# A helical minibinder on the acetylase RimI

The starting design was a 63-residue minibinder that laid its second helix and short C-terminal tail against the ribosomal protein S18 acetylase RimI from Mesorhizobium. The structures and binding effects described here were computed, and however plausible, they remain predictions.

Target sequence: MFVRTASERDLPEASRLIGESLHAAYDAIYGADMVDGIARALYSRAALKTAIGRPLSEFLVADDGVAIAGVAFAAAPDDNDRVVDVLGLYVLPALQGRGIGGMLLQELEESFFETERIRLEVDARNLRALGFLEGEGYERKGERREEVLQATLVTLDKSLV

Starting design: MSDEEELDELQEAAEELLDRIEGLVDEYERRSDSEEAERVRRKFEGLKAYVRLKFKYARRYGQ

Co-folded model of the target and the binder:
Amino acid sequence: MFVRTASERDLPEASRLIGESLHAAYDAIYGADMVDGIARALYSRAALKTAIGRPLSEFLVADDGVAIAGVAFAAAPDDNDRVVDVLGLYVLPALQGRGIGGMLLQELEESFFETERIRLEVDARNLRALGFLEGEGYERKGERREEVLQATLVTLDKSLV
Amino acid sequence: MSDEEELDELQEAAEELLDRIEGLVDEYERRSDSEEAERVRRKFEGLKAYVRLKFKYARRYGQ
Repeated sequence: MFVRTASERDLPEASRLIGESLHAAYDAIYGADMVDGIARALYSRAALKTAIGRPLSEFLVADDGVAIAGVAFAAAPDDNDRVVDVLGLYVLPALQGRGIGGMLLQELEESFFETERIRLEVDARNLRALGFLEGEGYERKGERREEVLQATLVTLDKSLV
Repeated sequence: MSDEEELDELQEAAEELLDRIEGLVDEYERRSDSEEAERVRRKFEGLKAYVRLKFKYARRYGQ
């Protein structure tokens, strides 16, 4: 298992992996049609192709020599290039709990040399993701209401300096 | 016209269309208390999420 930069050839498999992982984690919370809308908006092959081409971004896959086991990607928002937002961190459901997410996240953190902080948002009901991130040294910084999802999103971040 | 102004105008138009579609979904639900009406509502909520998230990410991450 090794982490590497994604190429365009990886995107169909990455898109399927993300969709599968989102449905497994969120169907019971948002319903399958809402999850489908999220996946199509943010994680279709076309959306991932846009993501891979963003300036000030990194897009990584965990490669087991045969298939992709997980993906991670982050980008700086347009209005602040000293911060990166993690826009995706996903591991195939059957392979979760094996340290792959930590491997991806740590490599992602090491990919940004001039960035001061890395942050994510997680649904407050996703206790597994919250516990994982706190175990990786992330701290909760606030909450907000996301009306599209009718969800409370927790912001977590970590200093990279 | 700036890219931000173009996105604002496009999103306003898209939101107007979503509001009109929601009115039709609301009417269908009032006239039909069926599993099919519930399915139509769920699909519409997915469509709203799709549209709104596309605009949000286009503004924040540029592309």

The binder's Arg42 and Lys43 formed salt bridges with target Asp33. Its Ala49, Tyr50, Leu53, Lys54 and Tyr57 followed the target helix from Met34 to Leu42, while its Lys56 paired with target Glu146. Further along, binder Tyr61 lay against target Arg54, Ala76, Pro77 and Leu87 and hydrogen-bonded to Asp85. The binder's last residue, Gln63, rested on target Thr50 and Arg54.

## Lysine 43 to glutamine, arginine 59 to aspartate, arginine 60 to phenylalanine

This variant scored below the starting design. Binder positions 43 and 60 gave up their salt bridges to target Asp33 and Asp85, and Asp59 made little contact. Phe60 reached target Leu42 and Leu87 in a shifted pose that drew binder Tyr61 away from Arg54, Ala76 and Pro77. The new packing apparently did not repay these losses.

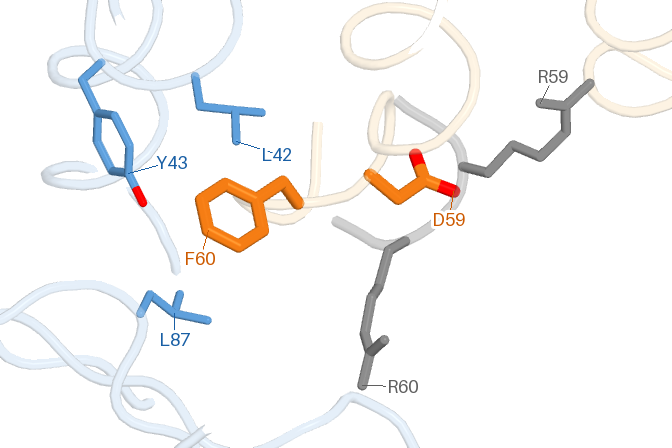
Arginine 60 to phenylalanine and arginine 59 to aspartate near target Leu42, Tyr43 and Leu87, with the old binder overlaid on the new pose (old side chains gray, new orange, target blue). Each close-up shows one of several predicted models, with close polar atoms joined by dashes; only those that persist from model to model count as bonds in the text.

## Lysine 43 to methionine, leucine 53 to tryptophan

The pair brought a large predicted loss, and no reliable pose emerged. Methionine could not keep the salt bridge to target Asp33, and tryptophan may have been too bulky where leucine had met target Ile38.

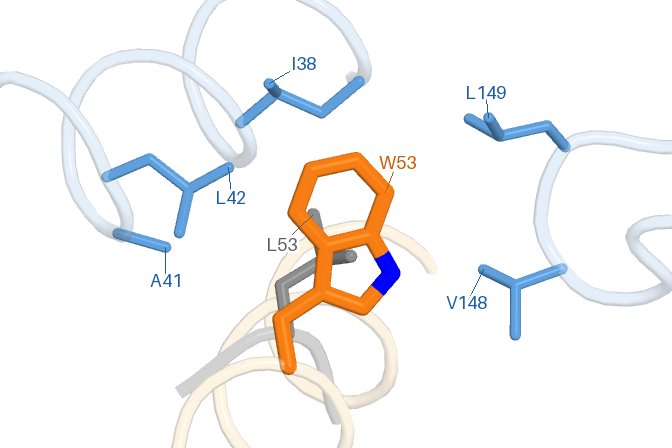
Leucine 53 to tryptophan beside target Ile38, Ala41 and Leu42.

## Alanine 49 to valine, lysine 56 to leucine

This variant was predicted to bind more tightly and became the working design. Val49 kept alanine's contact with target Met34 and added Ile38, a natural partner for a branched hydrocarbon. Leu56 surrendered the salt bridge to target Glu146 but also removed a positive charge near target Arg144. Either mutation could have supplied the benefit.

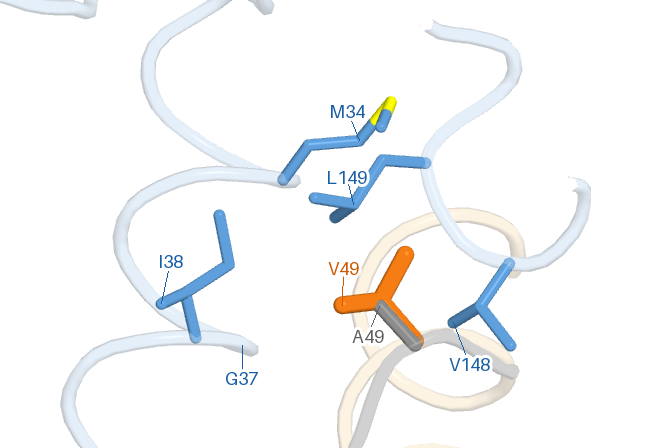
Alanine 49 to valine beside target Met34, Gly37 and Ile38.

## Tyrosine 50 to tryptophan, tyrosine 61 to histidine, glutamine 63 to tyrosine

The variant scored far below the working design and could not be placed with confidence. Tyr50 had covered target Gly37, Arg40 and Ala41, and Tyr61 had combined broad packing with a hydrogen bond to target Asp85. Different rings may have spoiled either fit, as might added bulk in the tail.

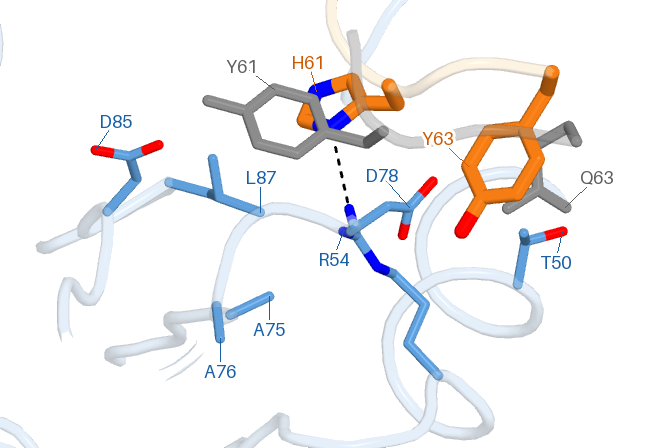
Tyrosine 61 to histidine and glutamine 63 to tyrosine near target Thr50, Arg54 and Asp85.

## Glutamine 63 to leucine

This single mutation gave a predicted gain and was carried forward. In the working design glutamine had packed only against target Thr50, whereas leucine also reached Ala51, Arg54 and Phe73. That largely nonpolar patch probably favored a side chain with no polar groups to strip of water.

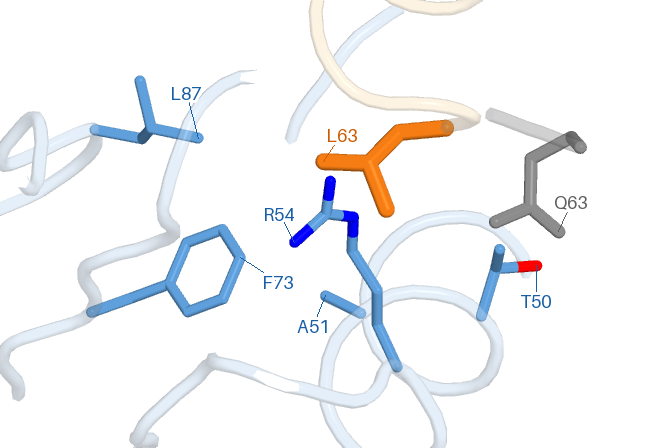
Glutamine 63 to leucine near target Thr50, Ala51, Arg54 and Phe73, with the old binder overlaid on the new pose.

## Arginine 42 to histidine

Predicted binding was essentially unchanged, and arginine stayed. Histidine still touched target Asp33 but made no salt bridge, suggesting that this ion pair contributed little while binder Lys43 supplied another.

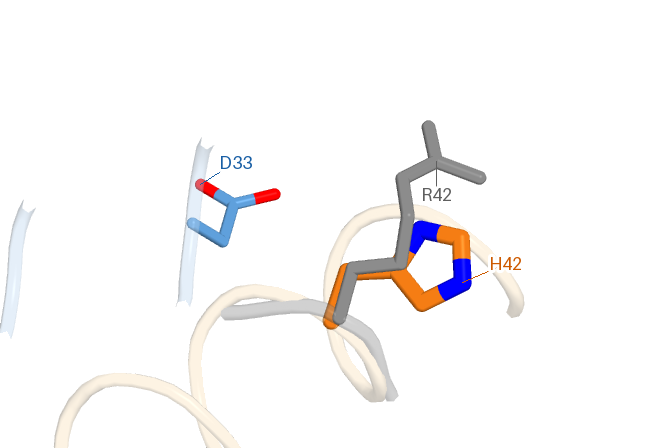
Arginine 42 to histidine beside target Asp33.

## Glycine 62 to asparagine, leucine 63 to tryptophan

This variant was expected to be a weaker binder than the working design. Asn62 lost glycine's backbone hydrogen bond to target Asp78. Trp63 reached target Leu87 and hydrogen-bonded to the Ala47 backbone, but left Arg54. The tail may have needed glycine's flexibility, leucine's compactness, or both.

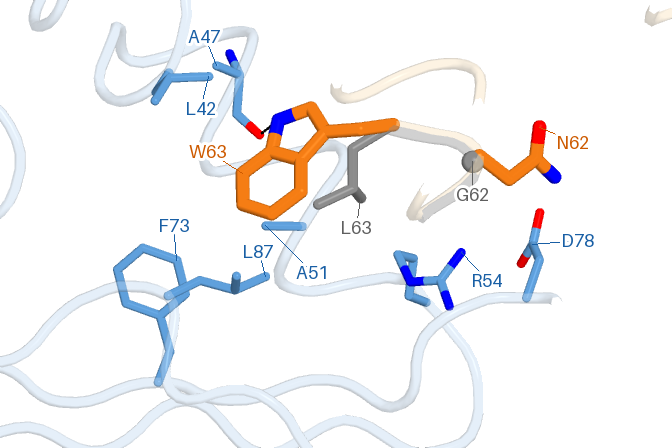
Leucine 63 to tryptophan and glycine 62 to asparagine near target Ala47, Phe73, Asp78 and Leu87.

## Leucine 53 to phenylalanine, tyrosine 61 to isoleucine, leucine 63 to glutamate

Together these produced a large predicted loss and left the pose uncertain. Phenylalanine may have crowded leucine's niche among target Ile38, Ala41, Leu42 and Val148. Isoleucine lacked the hydroxyl for target Asp85, and glutamate brought charge to the tail's nonpolar patch.

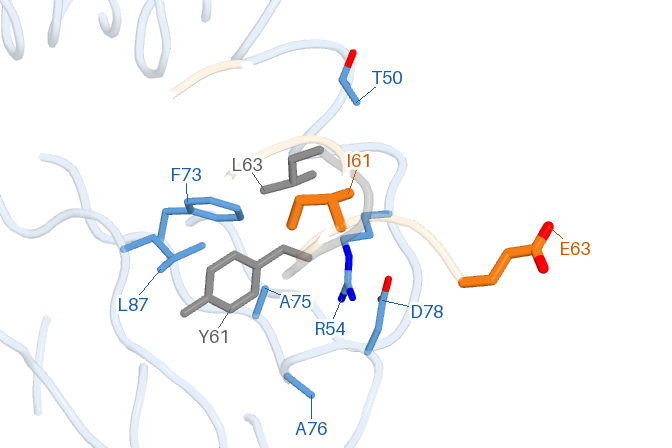
Tyrosine 61 to isoleucine and leucine 63 to glutamate near target Thr50, Phe73 and Leu87, with the variant overlaid on the earlier pose.

## Glutamate 9 to alanine, leucine 56 to glutamine, tyrosine 57 to arginine

The variant scored above the working design and replaced it, bringing all three mutations forward. Leucine had only grazed target Glu146, whereas Gln56 hydrogen-bonded to it without placing a charge near Arg144. Arg57 preserved tyrosine's packing on target Leu42 and Leu87, presumably through its long aliphatic stem. Binder position 9 made no lasting contact. The new hydrogen bond offered a plausible explanation, though it was not tested alone.

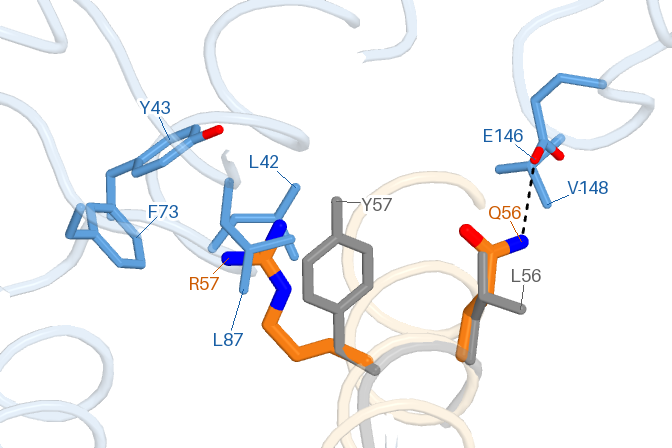
Tyrosine 57 to arginine and leucine 56 to glutamine near target Leu42, Leu87 and Glu146.

## Aspartate 3 to glutamate, glutamate 38 to alanine, arginine 60 to lysine

This variant scored about level with the working design and was not kept. Binder positions 3 and 38 stayed off the interface. Lys60 retained the backbone hydrogen bond to target Asp78, touched Pro77 and paired with Asp85, but traded proximity to one positive target residue, Arg144, for another, Arg119.

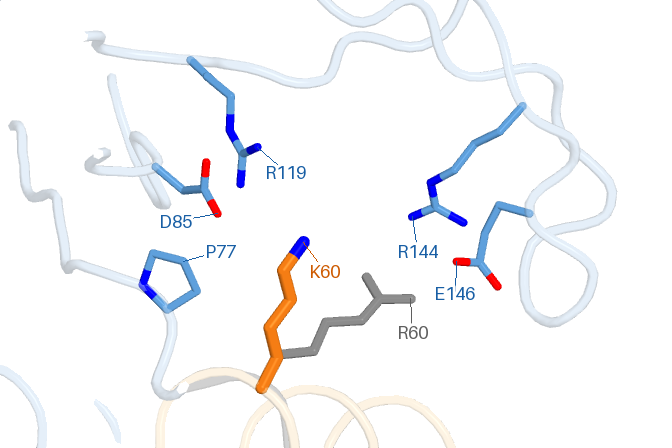
Arginine 60 to lysine among target Pro77, Asp85, Arg119 and Arg144.

## Arginine 52 to leucine, leucine 63 to glutamate

These mutations were predicted to make the design bind much more weakly. Leu52 still packed against target Val148. Glu63 gained a salt bridge to target Arg54 but lost Ala51. Dehydrating a carboxylate may have cost more than the ion pair returned, although removing the binder's Arg52 could also have mattered.

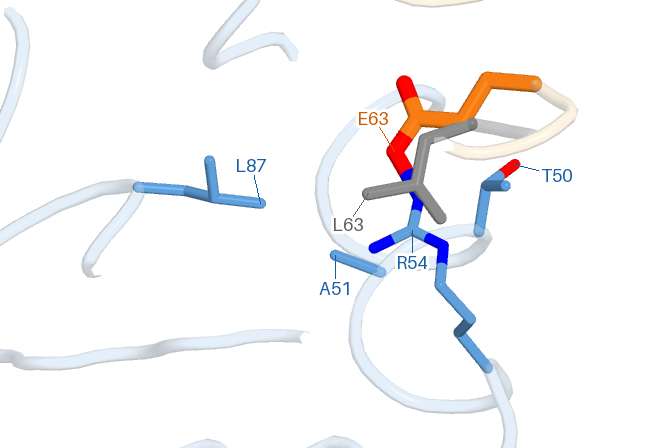
Leucine 63 to glutamate near target Thr50, Ala51 and Arg54.

## Arginine 60 to lysine

Alone, this mutation left predicted binding about the same, so arginine remained. Lysine again paired with target Asp85 while approaching Arg119, and attraction and repulsion may have roughly cancelled.

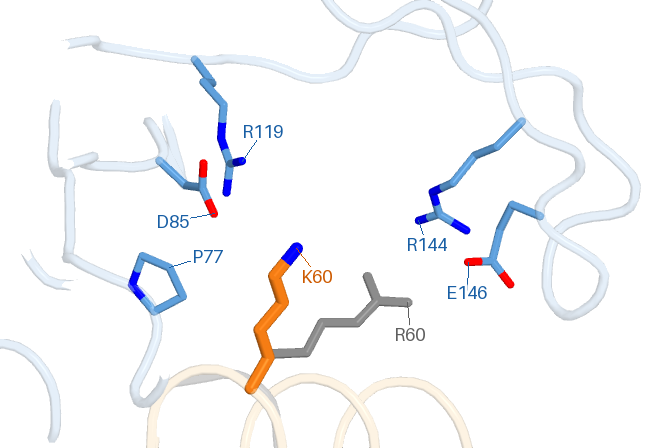
Arginine 60 to lysine near target Asp85 and Arg119.

## Arginine 42 to lysine, tyrosine 61 to serine

The variant was expected to be a much weaker binder. Lys42 still touched target Asp33, but Ser61 lost all of tyrosine's contacts, including those with target Ala75, Pro77, Asp85 and Leu87. Neighboring binder Arg60 also lost its backbone bond to Asp78. Since position 42 had tolerated histidine, the missing ring was the likelier cause.

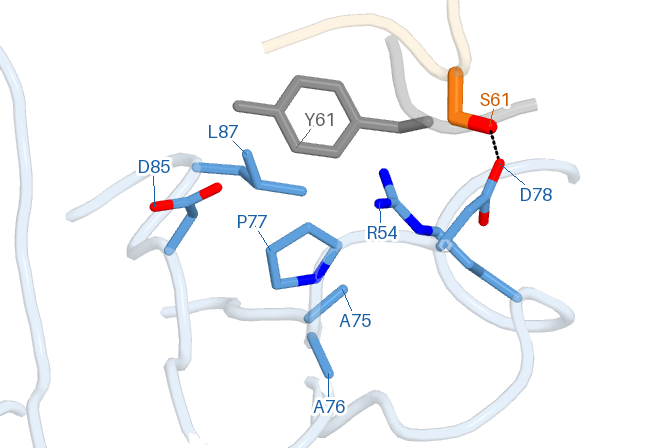
Tyrosine 61 to serine near target Ala75, Pro77, Asp85 and Leu87.

## Arginine 42 to proline, glutamine 56 to arginine, glycine 62 to arginine

This combination scored far below the working design. Arg56 and Arg62 made salt bridges to target Glu146 and Asp78, yet the former sat near target Arg144 and the latter lost glycine's backbone hydrogen bond. Proline, which lacks an amide hydrogen, may also have destabilized the binder's helix.

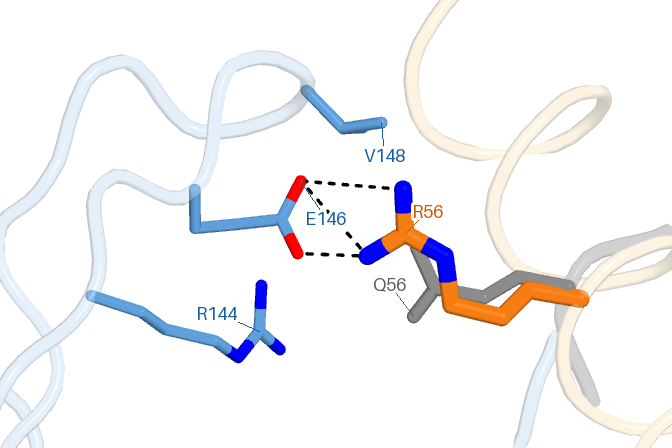
Glutamine 56 to arginine near target Arg144 and Glu146.

## Lysine 43 to asparagine, glutamate 45 to tyrosine, tyrosine 50 to phenylalanine

A large predicted loss followed. Asn43 gave up the salt bridge to target Asp33, and both Phe50 and binder Val49 lost contact with target Gly37. Tyr45 found new packing on target Met34, apparently too little to compensate.

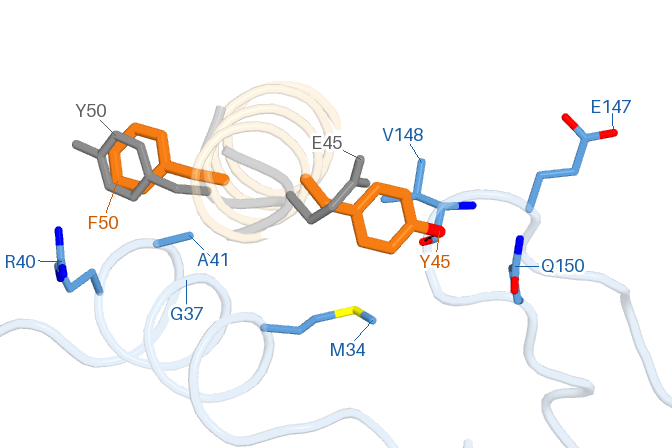
Tyrosine 50 to phenylalanine and glutamate 45 to tyrosine near target Met34, Gly37, Arg40 and Ala41.

## Arginine 57 to alanine, alanine 58 to aspartate, arginine 59 to asparagine

This variant was predicted to bind far more weakly. Ala57 no longer reached target Leu42 or Leu87, and Asp58 made no lasting contact. The binder shifted, bringing Asn59 onto target Leu42 and breaking the bond between its Gln56 and target Glu146. Removing the long side chain at 57 probably contributed.

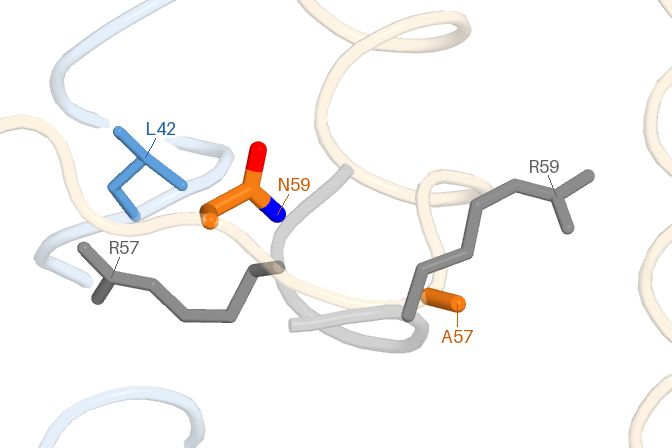
Arginine 57 to alanine and arginine 59 to asparagine near target Leu42, with the old binder overlaid on the new pose.

## The final design

The best design carried Ala9, Val49, Gln56, Arg57 and Leu63. It had a confidently modelled interface and was expected to be a much stronger binder than the starting design.

Final sequence: MSDEEELDALQEAAEELLDRIEGLVDEYERRSDSEEAERVRRKFEGLKVYVRLKFQRARRYGL

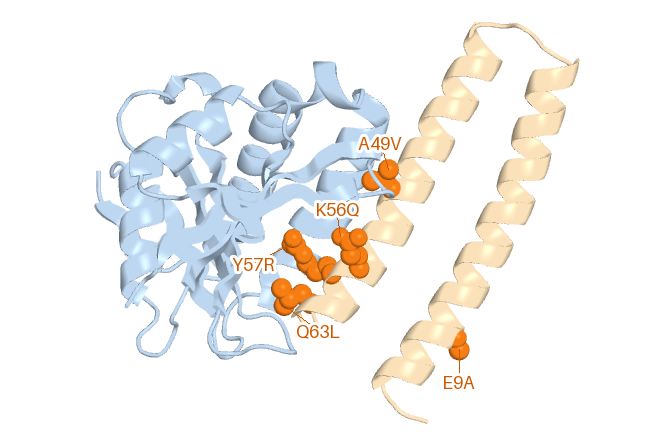
The final complex, with the target pale blue, the binder pale orange and side chains that differ from the start as orange spheres.

## What RimI asks of a binder

The predictions favored compact hydrophobic side chains on the binder: valine at 49 against target Met34 and Ile38, leucine at 53 between Ile38 and Val148, and leucine at 63 on Thr50 and Ala51. Only the last was supported by a single mutation. They also favored tyrosine at 50 over target Gly37 and Ala41, a long side chain at 57 across Leu42 and Leu87, and tyrosine at 61 for packing and a hydrogen bond to Asp85.

Among polar contacts, the preferred binder residues were lysine at 43 for target Asp33, neutral glutamine at 56 for Glu146, and glycine at 62 for a backbone bond to Asp78. Position 42 tolerated histidine, and 60 accepted arginine or lysine.

Though tested only in combinations, the changes to avoid were aromatic bulk at 53, replacement of Tyr61, shortening at 57, glutamate at 63 and proline within the binding helix. Extra salt bridges alone were a poor guide to predicted binding.